User: The target is acyl carrier protein from Bacteroidota.

Target sequence: MEDKFLSLFREQFMETDIAAINHNTEFRTIGEWSSLLALCVIAMVDENYGVKLSDVDMKSCTRVADIYSIVSSRS

Starting nanobody, numbered sequentially along the chain: QVQLVESGGGLVQAGGSLRLSCGASGTGVSIRRGGWYRQASGKQRELVASITTLGIALYADSVKGRFTISRDNAKNTVYLQMNSLKPEDTAVYYCKAPLLVRGVLEFYWGQGTQVTVSS

Predicted complex (target, then binder):
Amino acid sequence: MEDKFLSLFREQFMETDIAAINHNTEFRTIGEWSSLLALCVIAMVDENYGVKLSDVDMKSCTRVADIYSIVSSRS
Amino acid sequence: QVQLVESGGGLVQAGGSLRLSCGASGTGVSIRRGGWYRQASGKQRELVASITTLGIALYADSVKGRFTISRDNAKNTVYLQMNSLKPEDTAVYYCKAPLLVRGVLEFYWGQGTQVTVSS
């Protein structure tokens, strides 16, 4: 997996042990996860990859790697 | 070496104001989101305010309406404007930010700046 994506994803958190966040992490189980953080991730993906993730796209994802799979397939 | 550096702490009377600043020193890393924490004597460090990569601010209930966090991207600086200060706000204030340094993202903490509010 692209180390760049994982770093950008981790950057969105303030209180989570980011070293514990990896490609297999089920991101909704992170206590800090919220609809605001989802918007931050969507904005980060658009800014860095030019991919516009929808709510449906996000709902289809469970793990961090699932998000990157969509991003990489459309960029 | 990359460090976060706070400034602006001090002694102030109740009802007064202080502005804290947090900047990154060393290499040209950017502060894209950050937060202010505080630790009063004998207590755990607590989040006071944070600002997201979208620029949206979040506050602890105890400071809403009195404190404002902001980010100046041109100066690579995060601020905490503290108004209507109370003795209960007395604490060491720490800046925290995730910084990408040589391809590795880590949280960095500042050294802390003392804020003392006297009645």
């Amino acid at each position: 997996m692209e180390d760049k994506f994982l770093s950008l994803f981790r950057e969105q958190f303030m209180e989570t042990d980011i070293a514990a966040i990896n490609h297999n992490t089920e991101f909704r189980t992170i206590g800090e996860w919220s609809s605001l953080l989802a918007l931050c991730v969507i904005a980060m993906v658009d800014e860095n990859y030019g991919v516009k993730l929808s709510d449906v796209d996000m709902k289809s994802c469970t793990r961090v790697a699932d998000i990157y799979s969509i991003v990489s397939s459309r960029s | 070496q990359v460090q976060l550096v706070e400034s602006g702490g001090g002694l102030v009377q109740a009802g007064g104001s202080l502005r804290l600043s947090c900047g990154a020193s060393g290499t040209g890393v950017s502060i894209r989101r950050g937060g202010w924490y505080r630790q009063a004597s004998g207590k755990q460090r607590e989040l006071v305010a944070s600002i997201t990569t979208l620029g949206i601010a979040l506050y602890a209930d105890s400071v809403k309406g009195r404190f404002t966090i902001s980010r100046d991207n041109a100066k690579n600086t995060v601020y905490l404007q503290m108004n209507s200060l109370k003795p209960e706000d007395t604490a060491v204030y720490y800046c925290k930010a995730p910084l990408l340094v040589r391809g590795v993202l880590e949280f960095y903490w500042g050294q802390g700046t003392q804020v003392t509010v006297s009645s």

All structures and mutation effects discussed here are computed predictions, not measurements.

What happens with serine in place of both Thr53 and Leu54 in the nanobody's CDR2? Thr53 hydrogen-bonds to target Gln12, and Leu54 rests against target Leu39, Cys40 and Ala43.

Model: The variant is predicted to bind far worse, with no reliable bound arrangement. Serine probably covers little of that hydrophobic helical surface, though the two effects cannot be separated. The starting design remains the baseline.

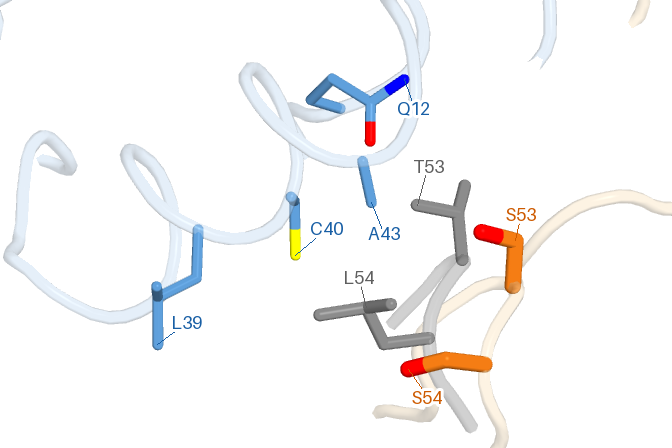
Serines at 53 and 54 overlaid on the baseline pose near target Gln12, Leu39, Cys40 and Ala43, with old side chains gray, new ones orange and target residues blue. These views use one predicted model apiece and draw its polar contacts as dashes; some don't hold up in repeat predictions, and the text doesn't count them.

User: What about asparagine in place of Thr52, which touches target Leu36 and Cys40?

Model: The modelled interaction gets much weaker, and the binding geometry becomes uncertain. A larger, polar amide may fit poorly against these nonpolar neighbors.

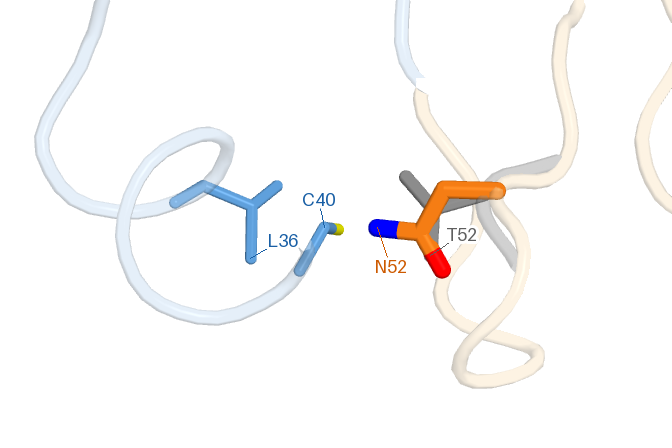
Asparagine replacing Thr52 beside target Leu36 and Cys40.

User: In CDR3, Phe107 lies against target Phe13, Met14 and Ile18. How does tryptophan do in its place?

Model: It is expected to give a weaker binder. Tryptophan reaches the same three residues, so the contacts don't explain the loss, though its double ring may be an awkward fit.

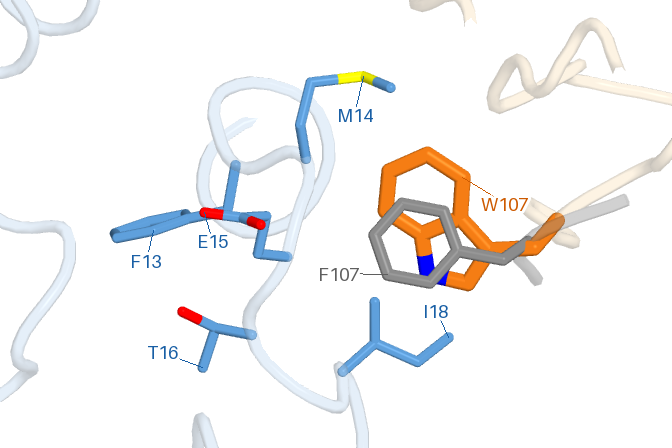
Tryptophan replacing Phe107 near target Phe13, Met14 and Ile18.

User: Arg33 in CDR1 hydrogen-bonds to the backbone of target Gln12 and leans on Gln12 and Met14. What does tyrosine in its place do?

Model: That mutation is predicted to be very harmful, leaving no dependable picture of the complex. A bulky, rigid ring may not settle against this stretch of the target as a flexible chain can.

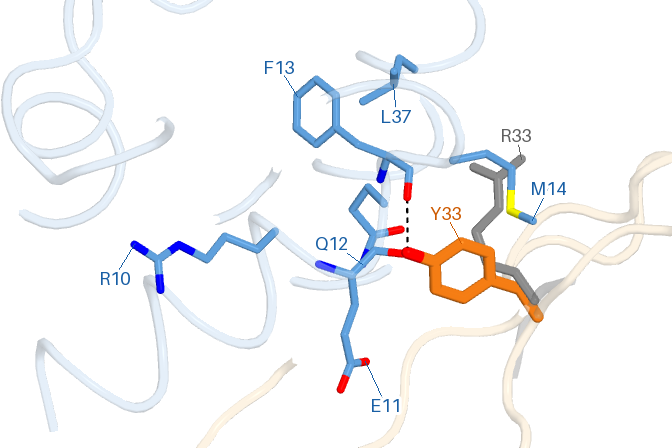
Tyrosine replacing Arg33 near target Glu11, Gln12 and Met14.

User: The next round puts proline in place of Leu54 and isoleucine in place of Pro98. Leu54 covers target Leu39, Cys40 and Ala43, while Pro98 in CDR3 grazes target Glu11, Phe13 and Met14.

Model: A much weaker binder is expected, and its placement is unresolved. Proline lacks leucine's reach, and moving prolines could reshape both loops. Either mutation might be responsible.

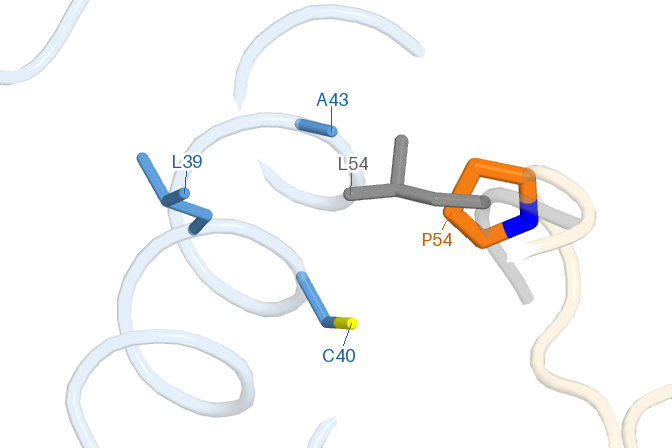
Proline replacing Leu54, overlaid on the baseline pose near target Leu39, Cys40 and Ala43.

User: What about serine in place of Leu54, on that same patch, with leucine in place of Ile56, which touches target Leu36?

Model: Predicted binding is far worse, without a trustworthy docking arrangement. Losing leucine's hydrophobic bulk at 54 is a plausible cause, but the altered branching at 56 could also matter.

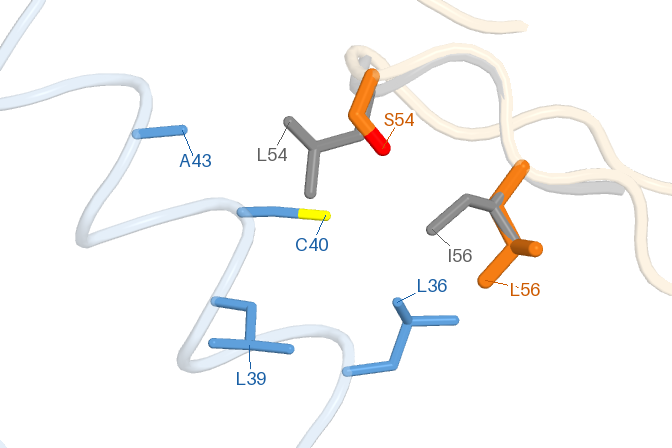
Serine at 54 and leucine at 56 overlaid on the baseline pose near target Leu36, Leu39, Cys40 and Ala43.

User: How does histidine fare in place of Arg33, with its contacts to target Gln12 and Met14?

Model: The modelled interaction gets weaker. Histidine touches target Glu11 and Met14, and the backbone hydrogen bond moves from Gln12 to Glu11. The nanobody's Phe107 also loses contact with target Phe13, suggesting that a ring this size disturbs the nearby fit.

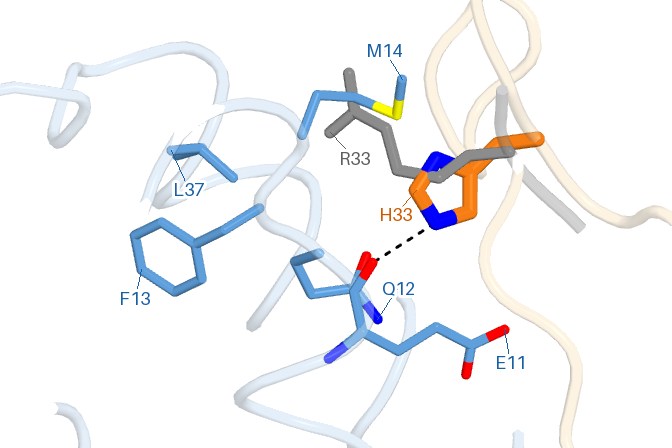
Histidine replacing Arg33 near target Glu11, Gln12 and Met14.

User: And proline in place of that same Arg33?

Model: This is predicted to bind better, and it becomes the baseline. Proline nestles against target Glu11 and Met14 without arginine's hydrogen bond, so that bond appears dispensable. Its compact, nonpolar ring may suit the methionine while steadying the CDR1 backbone.

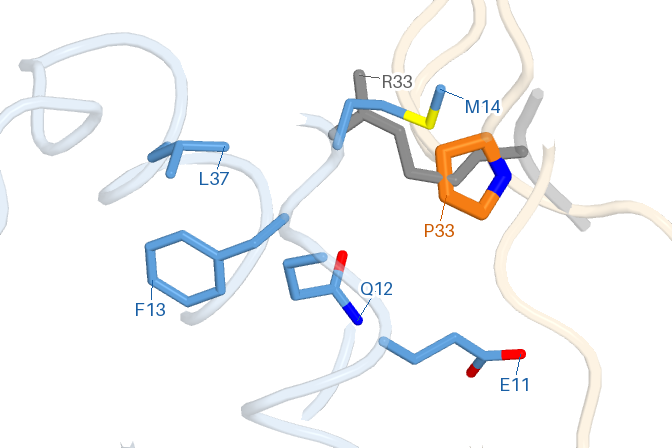
Proline replacing Arg33 near target Glu11, Gln12 and Met14.

User: Now take serine in place of Leu54 and leucine in place of Pro98. Leu54 still meets target Leu39, Cys40 and Ala43, and Pro98 lightly brushes target Glu11, Phe13, Met14 and Ile18.

Model: The pair is predicted to be very harmful. Leu98 makes firmer contact with target Glu11 and Ile18, but Ser54 only skims Ala43 and Glu47.

Elsewhere in the nanobody, Thr52 leaves target Leu36, Thr53 loses its hydrogen bond to target Gln12, and Ile56 picks up target Cys40. Arg32 switches its salt bridge from target Glu47 to Glu11. The nanobody seems to shift as CDR2 loses its grip, though neither mutation alone can be blamed.

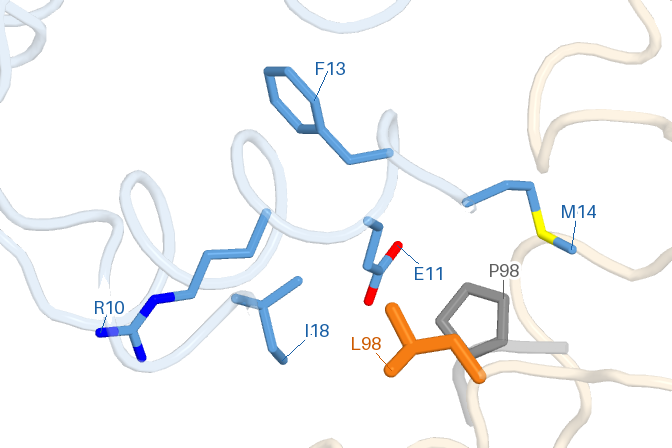
Leucine replacing Pro98 near target Glu11, Phe13, Met14 and Ile18.

User: What about tyrosine in place of Gly34, which just reaches target Met14, together with valine in place of Pro98, with its light contacts around that methionine?

Model: This is expected to be a far weaker binder, and no convincing complex emerges. Tyrosine may crowd Met14, or valine may alter the shape of CDR3.

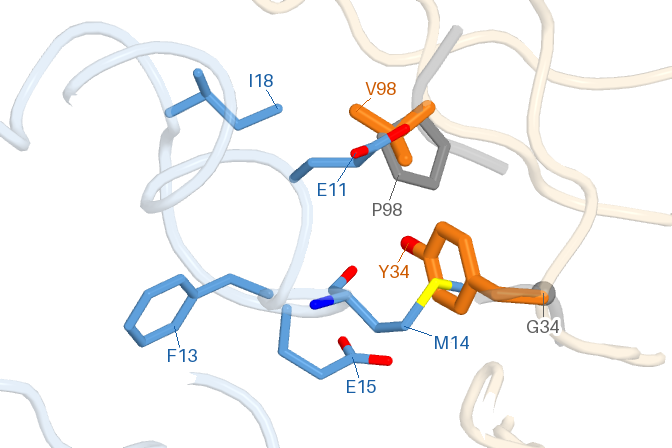
Tyrosine at 34 and valine at 98 overlaid on the baseline pose near target Glu11, Phe13, Met14 and Ile18.

User: Suppose lysine goes in place of Leu54, over target Leu39, Cys40 and Ala43, and isoleucine in place of Leu58, which touches target Leu36.

Model: The modelled interaction becomes much weaker, with the nanobody's position in doubt. A charge on that hydrophobic patch is probably costly, although the mutation at 58 may contribute.

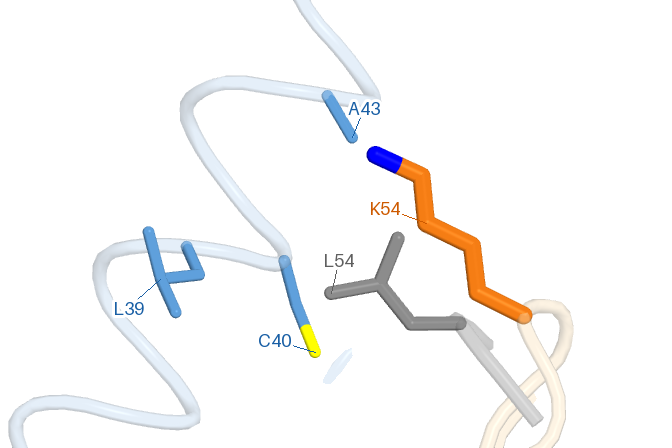
Lysine replacing Leu54, overlaid on the baseline pose near target Leu39, Cys40 and Ala43.

User: What does phenylalanine in place of Leu58 do at that contact with target Leu36?

Model: It is predicted to bind worse. The ring still touches Leu36, and the nanobody's Pro98 even gains firmer contact with target Met14, so the contacts offer no clear explanation.

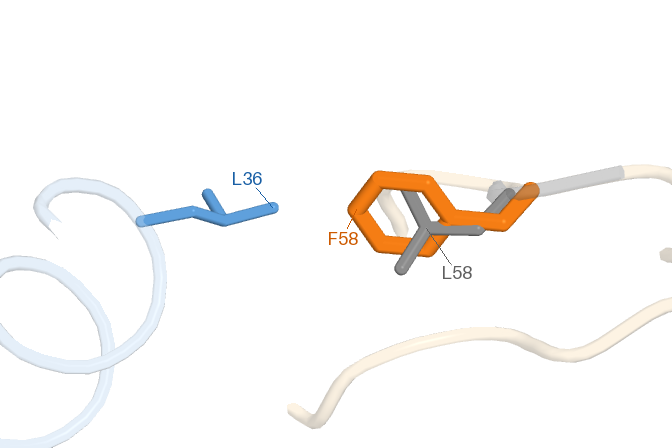
Phenylalanine replacing Leu58 beside target Leu36.

User: Pro33 sits against target Glu11 and Met14. What happens with glutamate in its place?

Model: A far weaker binder is expected, with no well-defined binding mode. Glutamate probably repels Glu11, and it gives up proline's backbone constraint.

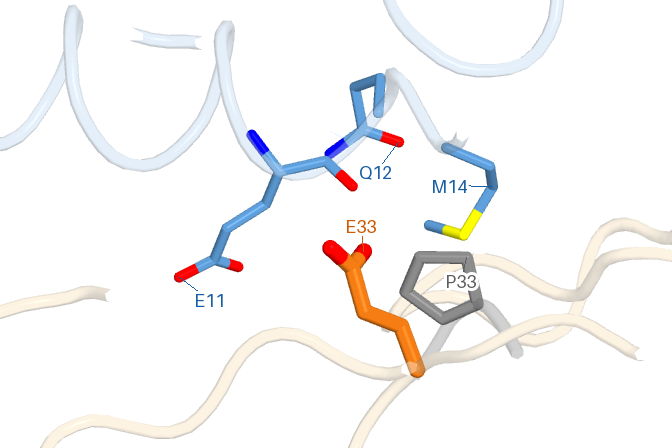
Glutamate replacing Pro33 near target Glu11, Gln12 and Met14.

User: In CDR3, what about alanine in place of Leu105 and histidine in place of Phe107? Leu105 contacts target Arg10, Glu11 and Ile18, and Phe107 contacts target Phe13, Met14 and Ile18.

Model: Together they are predicted to be helpful, and both join the baseline. His107 stays against target Met14 and Ile18 and adds a hydrogen bond to the backbone of Phe13. Ala105 touches target Ser7 instead of leucine's partners. The nanobody's Leu100 now meets target Ser7 and Glu11, and its Gly103 backbone hydrogen-bonds to Ser7.

CDR2 gives up some packing: Thr53 against target Gln12, Leu54 against Ala43, and Leu58 against Leu36. A smaller side chain may let CDR3 settle onto the target's first helix while histidine supplies a polar anchor, but the credit belongs to the pair.

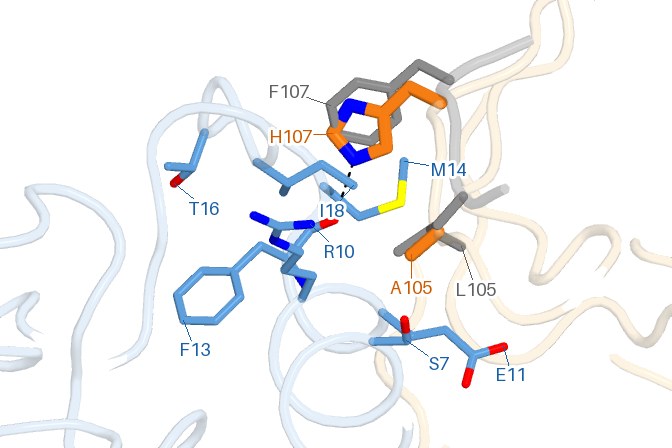
Alanine at 105 and histidine at 107 near target Ser7, Arg10, Glu11, Phe13, Met14 and Ile18.

User: How does serine do in place of Thr52, next to target Leu36 and Cys40?

Model: It is predicted to be harmless, with no clear gain, so the baseline keeps threonine. Serine holds on to Leu36 but not Cys40. Given the asparagine result, small size seems to matter more here than threonine's methyl group.

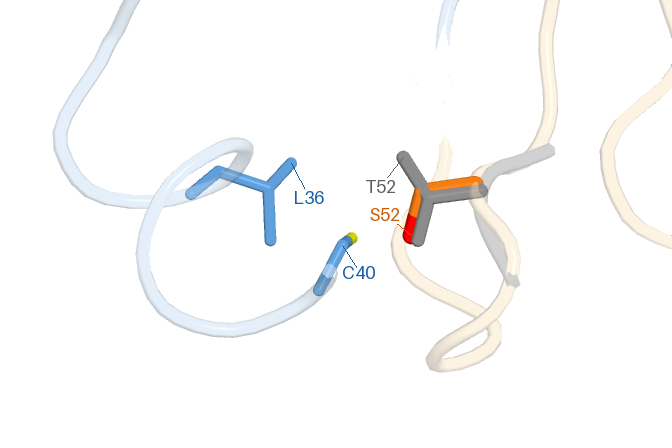
Serine replacing Thr52 beside target Leu36 and Cys40.

User: The next round has serine in place of Arg32 and arginine in place of Gly35. Arg32 lies along target Glu11 and forms a salt bridge with Glu47, while Gly35 grazes target Met14.

Model: The modelled interaction gets far weaker, and the bound structure is unclear. Serine cannot make the salt bridge, and arginine may be too large beside Met14. Either could account for the loss.

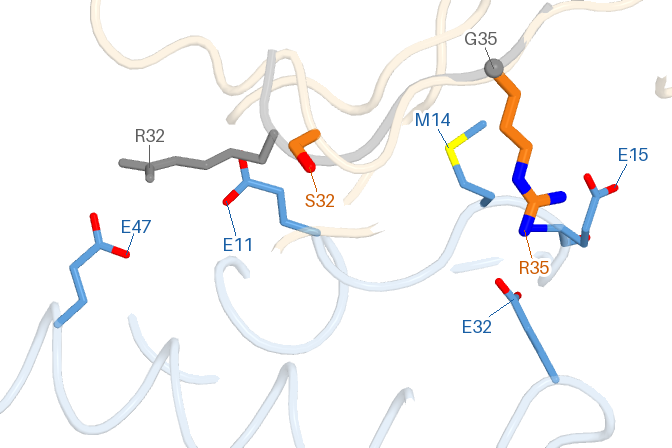
Serine at 32 and arginine at 35 overlaid on the baseline pose near target Glu11, Met14 and Glu47.

User: What about aspartate in place of Ala97, a CDR3 residue in faint contact with target Met14?

Model: The variant is predicted to bind much worse and finds no reliable placement. A charge may be poorly tolerated near the methionine, or may disrupt the base of the loop.

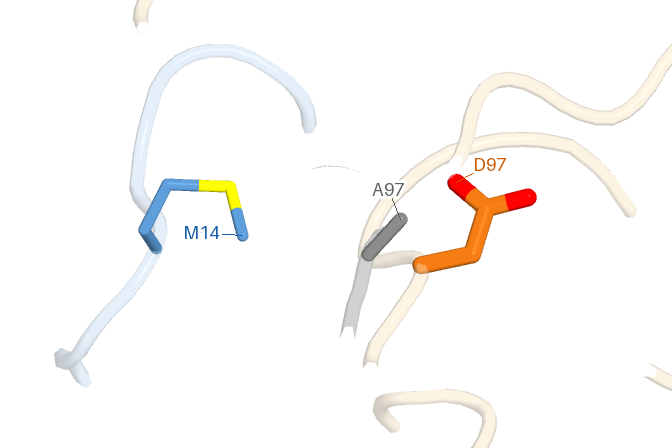
Aspartate replacing Ala97 beside target Met14.

User: Consider serine in place of Thr52, by target Leu36 and Cys40, with glycine in place of Arg102, a CDR3 residue with no consistent target contact.

Model: The modelled interaction is essentially unchanged, and the baseline stays. Ser52 only brushes Leu36 and Cys40, and Gly102 has no regular partner either. Arginine's side chain at 102 seems to contribute little.

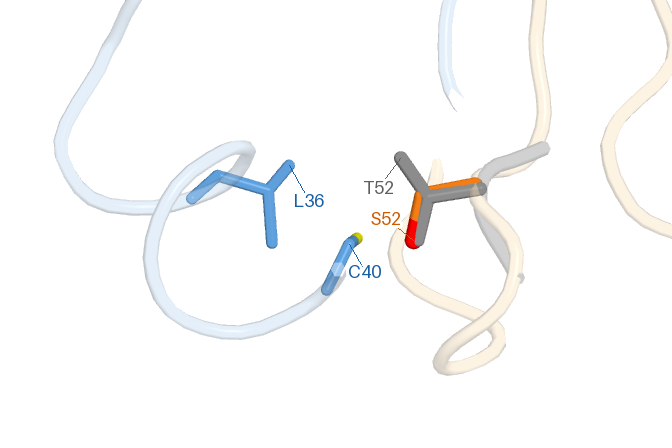
Serine replacing Thr52 near target Leu36 and Cys40.

User: And alanine in place of Gly34 with serine in place of Gly35? Both glycines lightly touch target Met14.

Model: These small additions are predicted to be very harmful. Both new residues still only graze Met14, but the nanobody's Lys96 no longer lies against it, and framework Tyr37 loses its hydrogen bond to target Glu15. The glycines may leave room for this target loop, so that even a little bulk displaces it, though their separate roles are unknown.

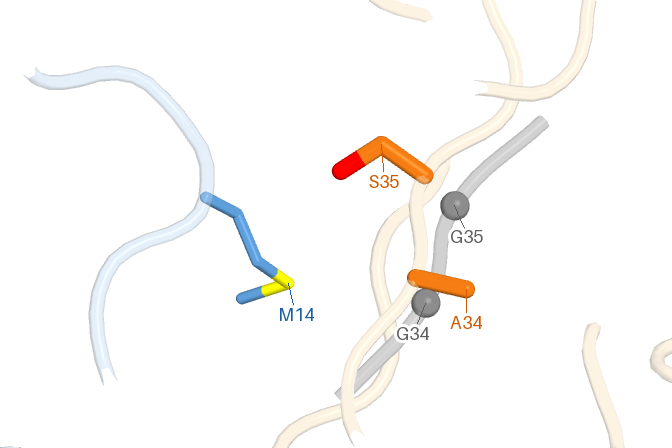
Alanine at 34 and serine at 35 beside target Met14.

User: Which design comes out best, and what does this target want from a binder?

Model: The best has proline in place of Arg33, alanine in place of Leu105 and histidine in place of Phe107. It is expected to be a far stronger binder than the start, with a confidently modelled interface.

Final sequence: QVQLVESGGGLVQAGGSLRLSCGASGTGVSIRPGGWYRQASGKQRELVASITTLGIALYADSVKGRFTISRDNAKNTVYLQMNSLKPEDTAVYYCKAPLLVRGVAEHYWGQGTQVTVSS

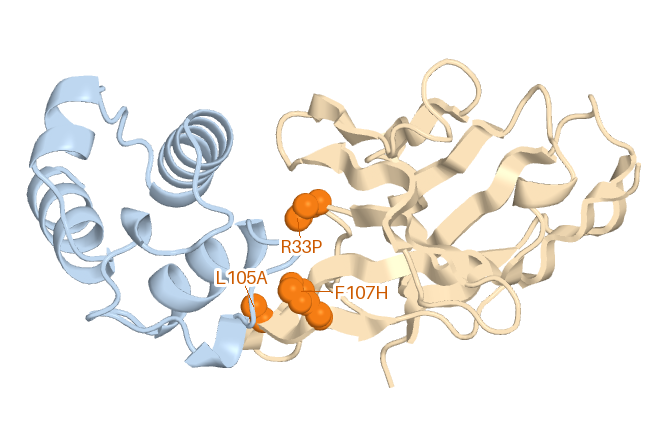
The final complex, with the target pale blue, the nanobody pale orange and the side chains that differ from the start as orange spheres.

The predictions favor a close fit around target Met14, with compact Pro33, Gly34, Gly35 and Ala97 in the nanobody. Polar groups secure that target loop: His107 and Lys96 hydrogen-bond to its backbone, and Tyr37 to Glu15. Paired with His107, a small residue at 105 is favored, with Leu100 and Gly103 reaching target Ser7.

On the target's Leu36, Leu39 and Cys40 patch, the predictions favor a small hydroxyl side chain at nanobody position 52 and aliphatic ones at 54 and 56. Every variant lacking Leu54 is predicted to bind far worse, although each has a second mutation. The best model also keeps the nanobody's Thr53 bonded to target Gln12 and its Arg32 paired with target Glu47.

In the nanobody, the predictions argue against aromatic rings at 33 or 58, tryptophan at 107, asparagine at 52, negative charge at 33 or 97, and filling the space left by the glycines at 34 and 35.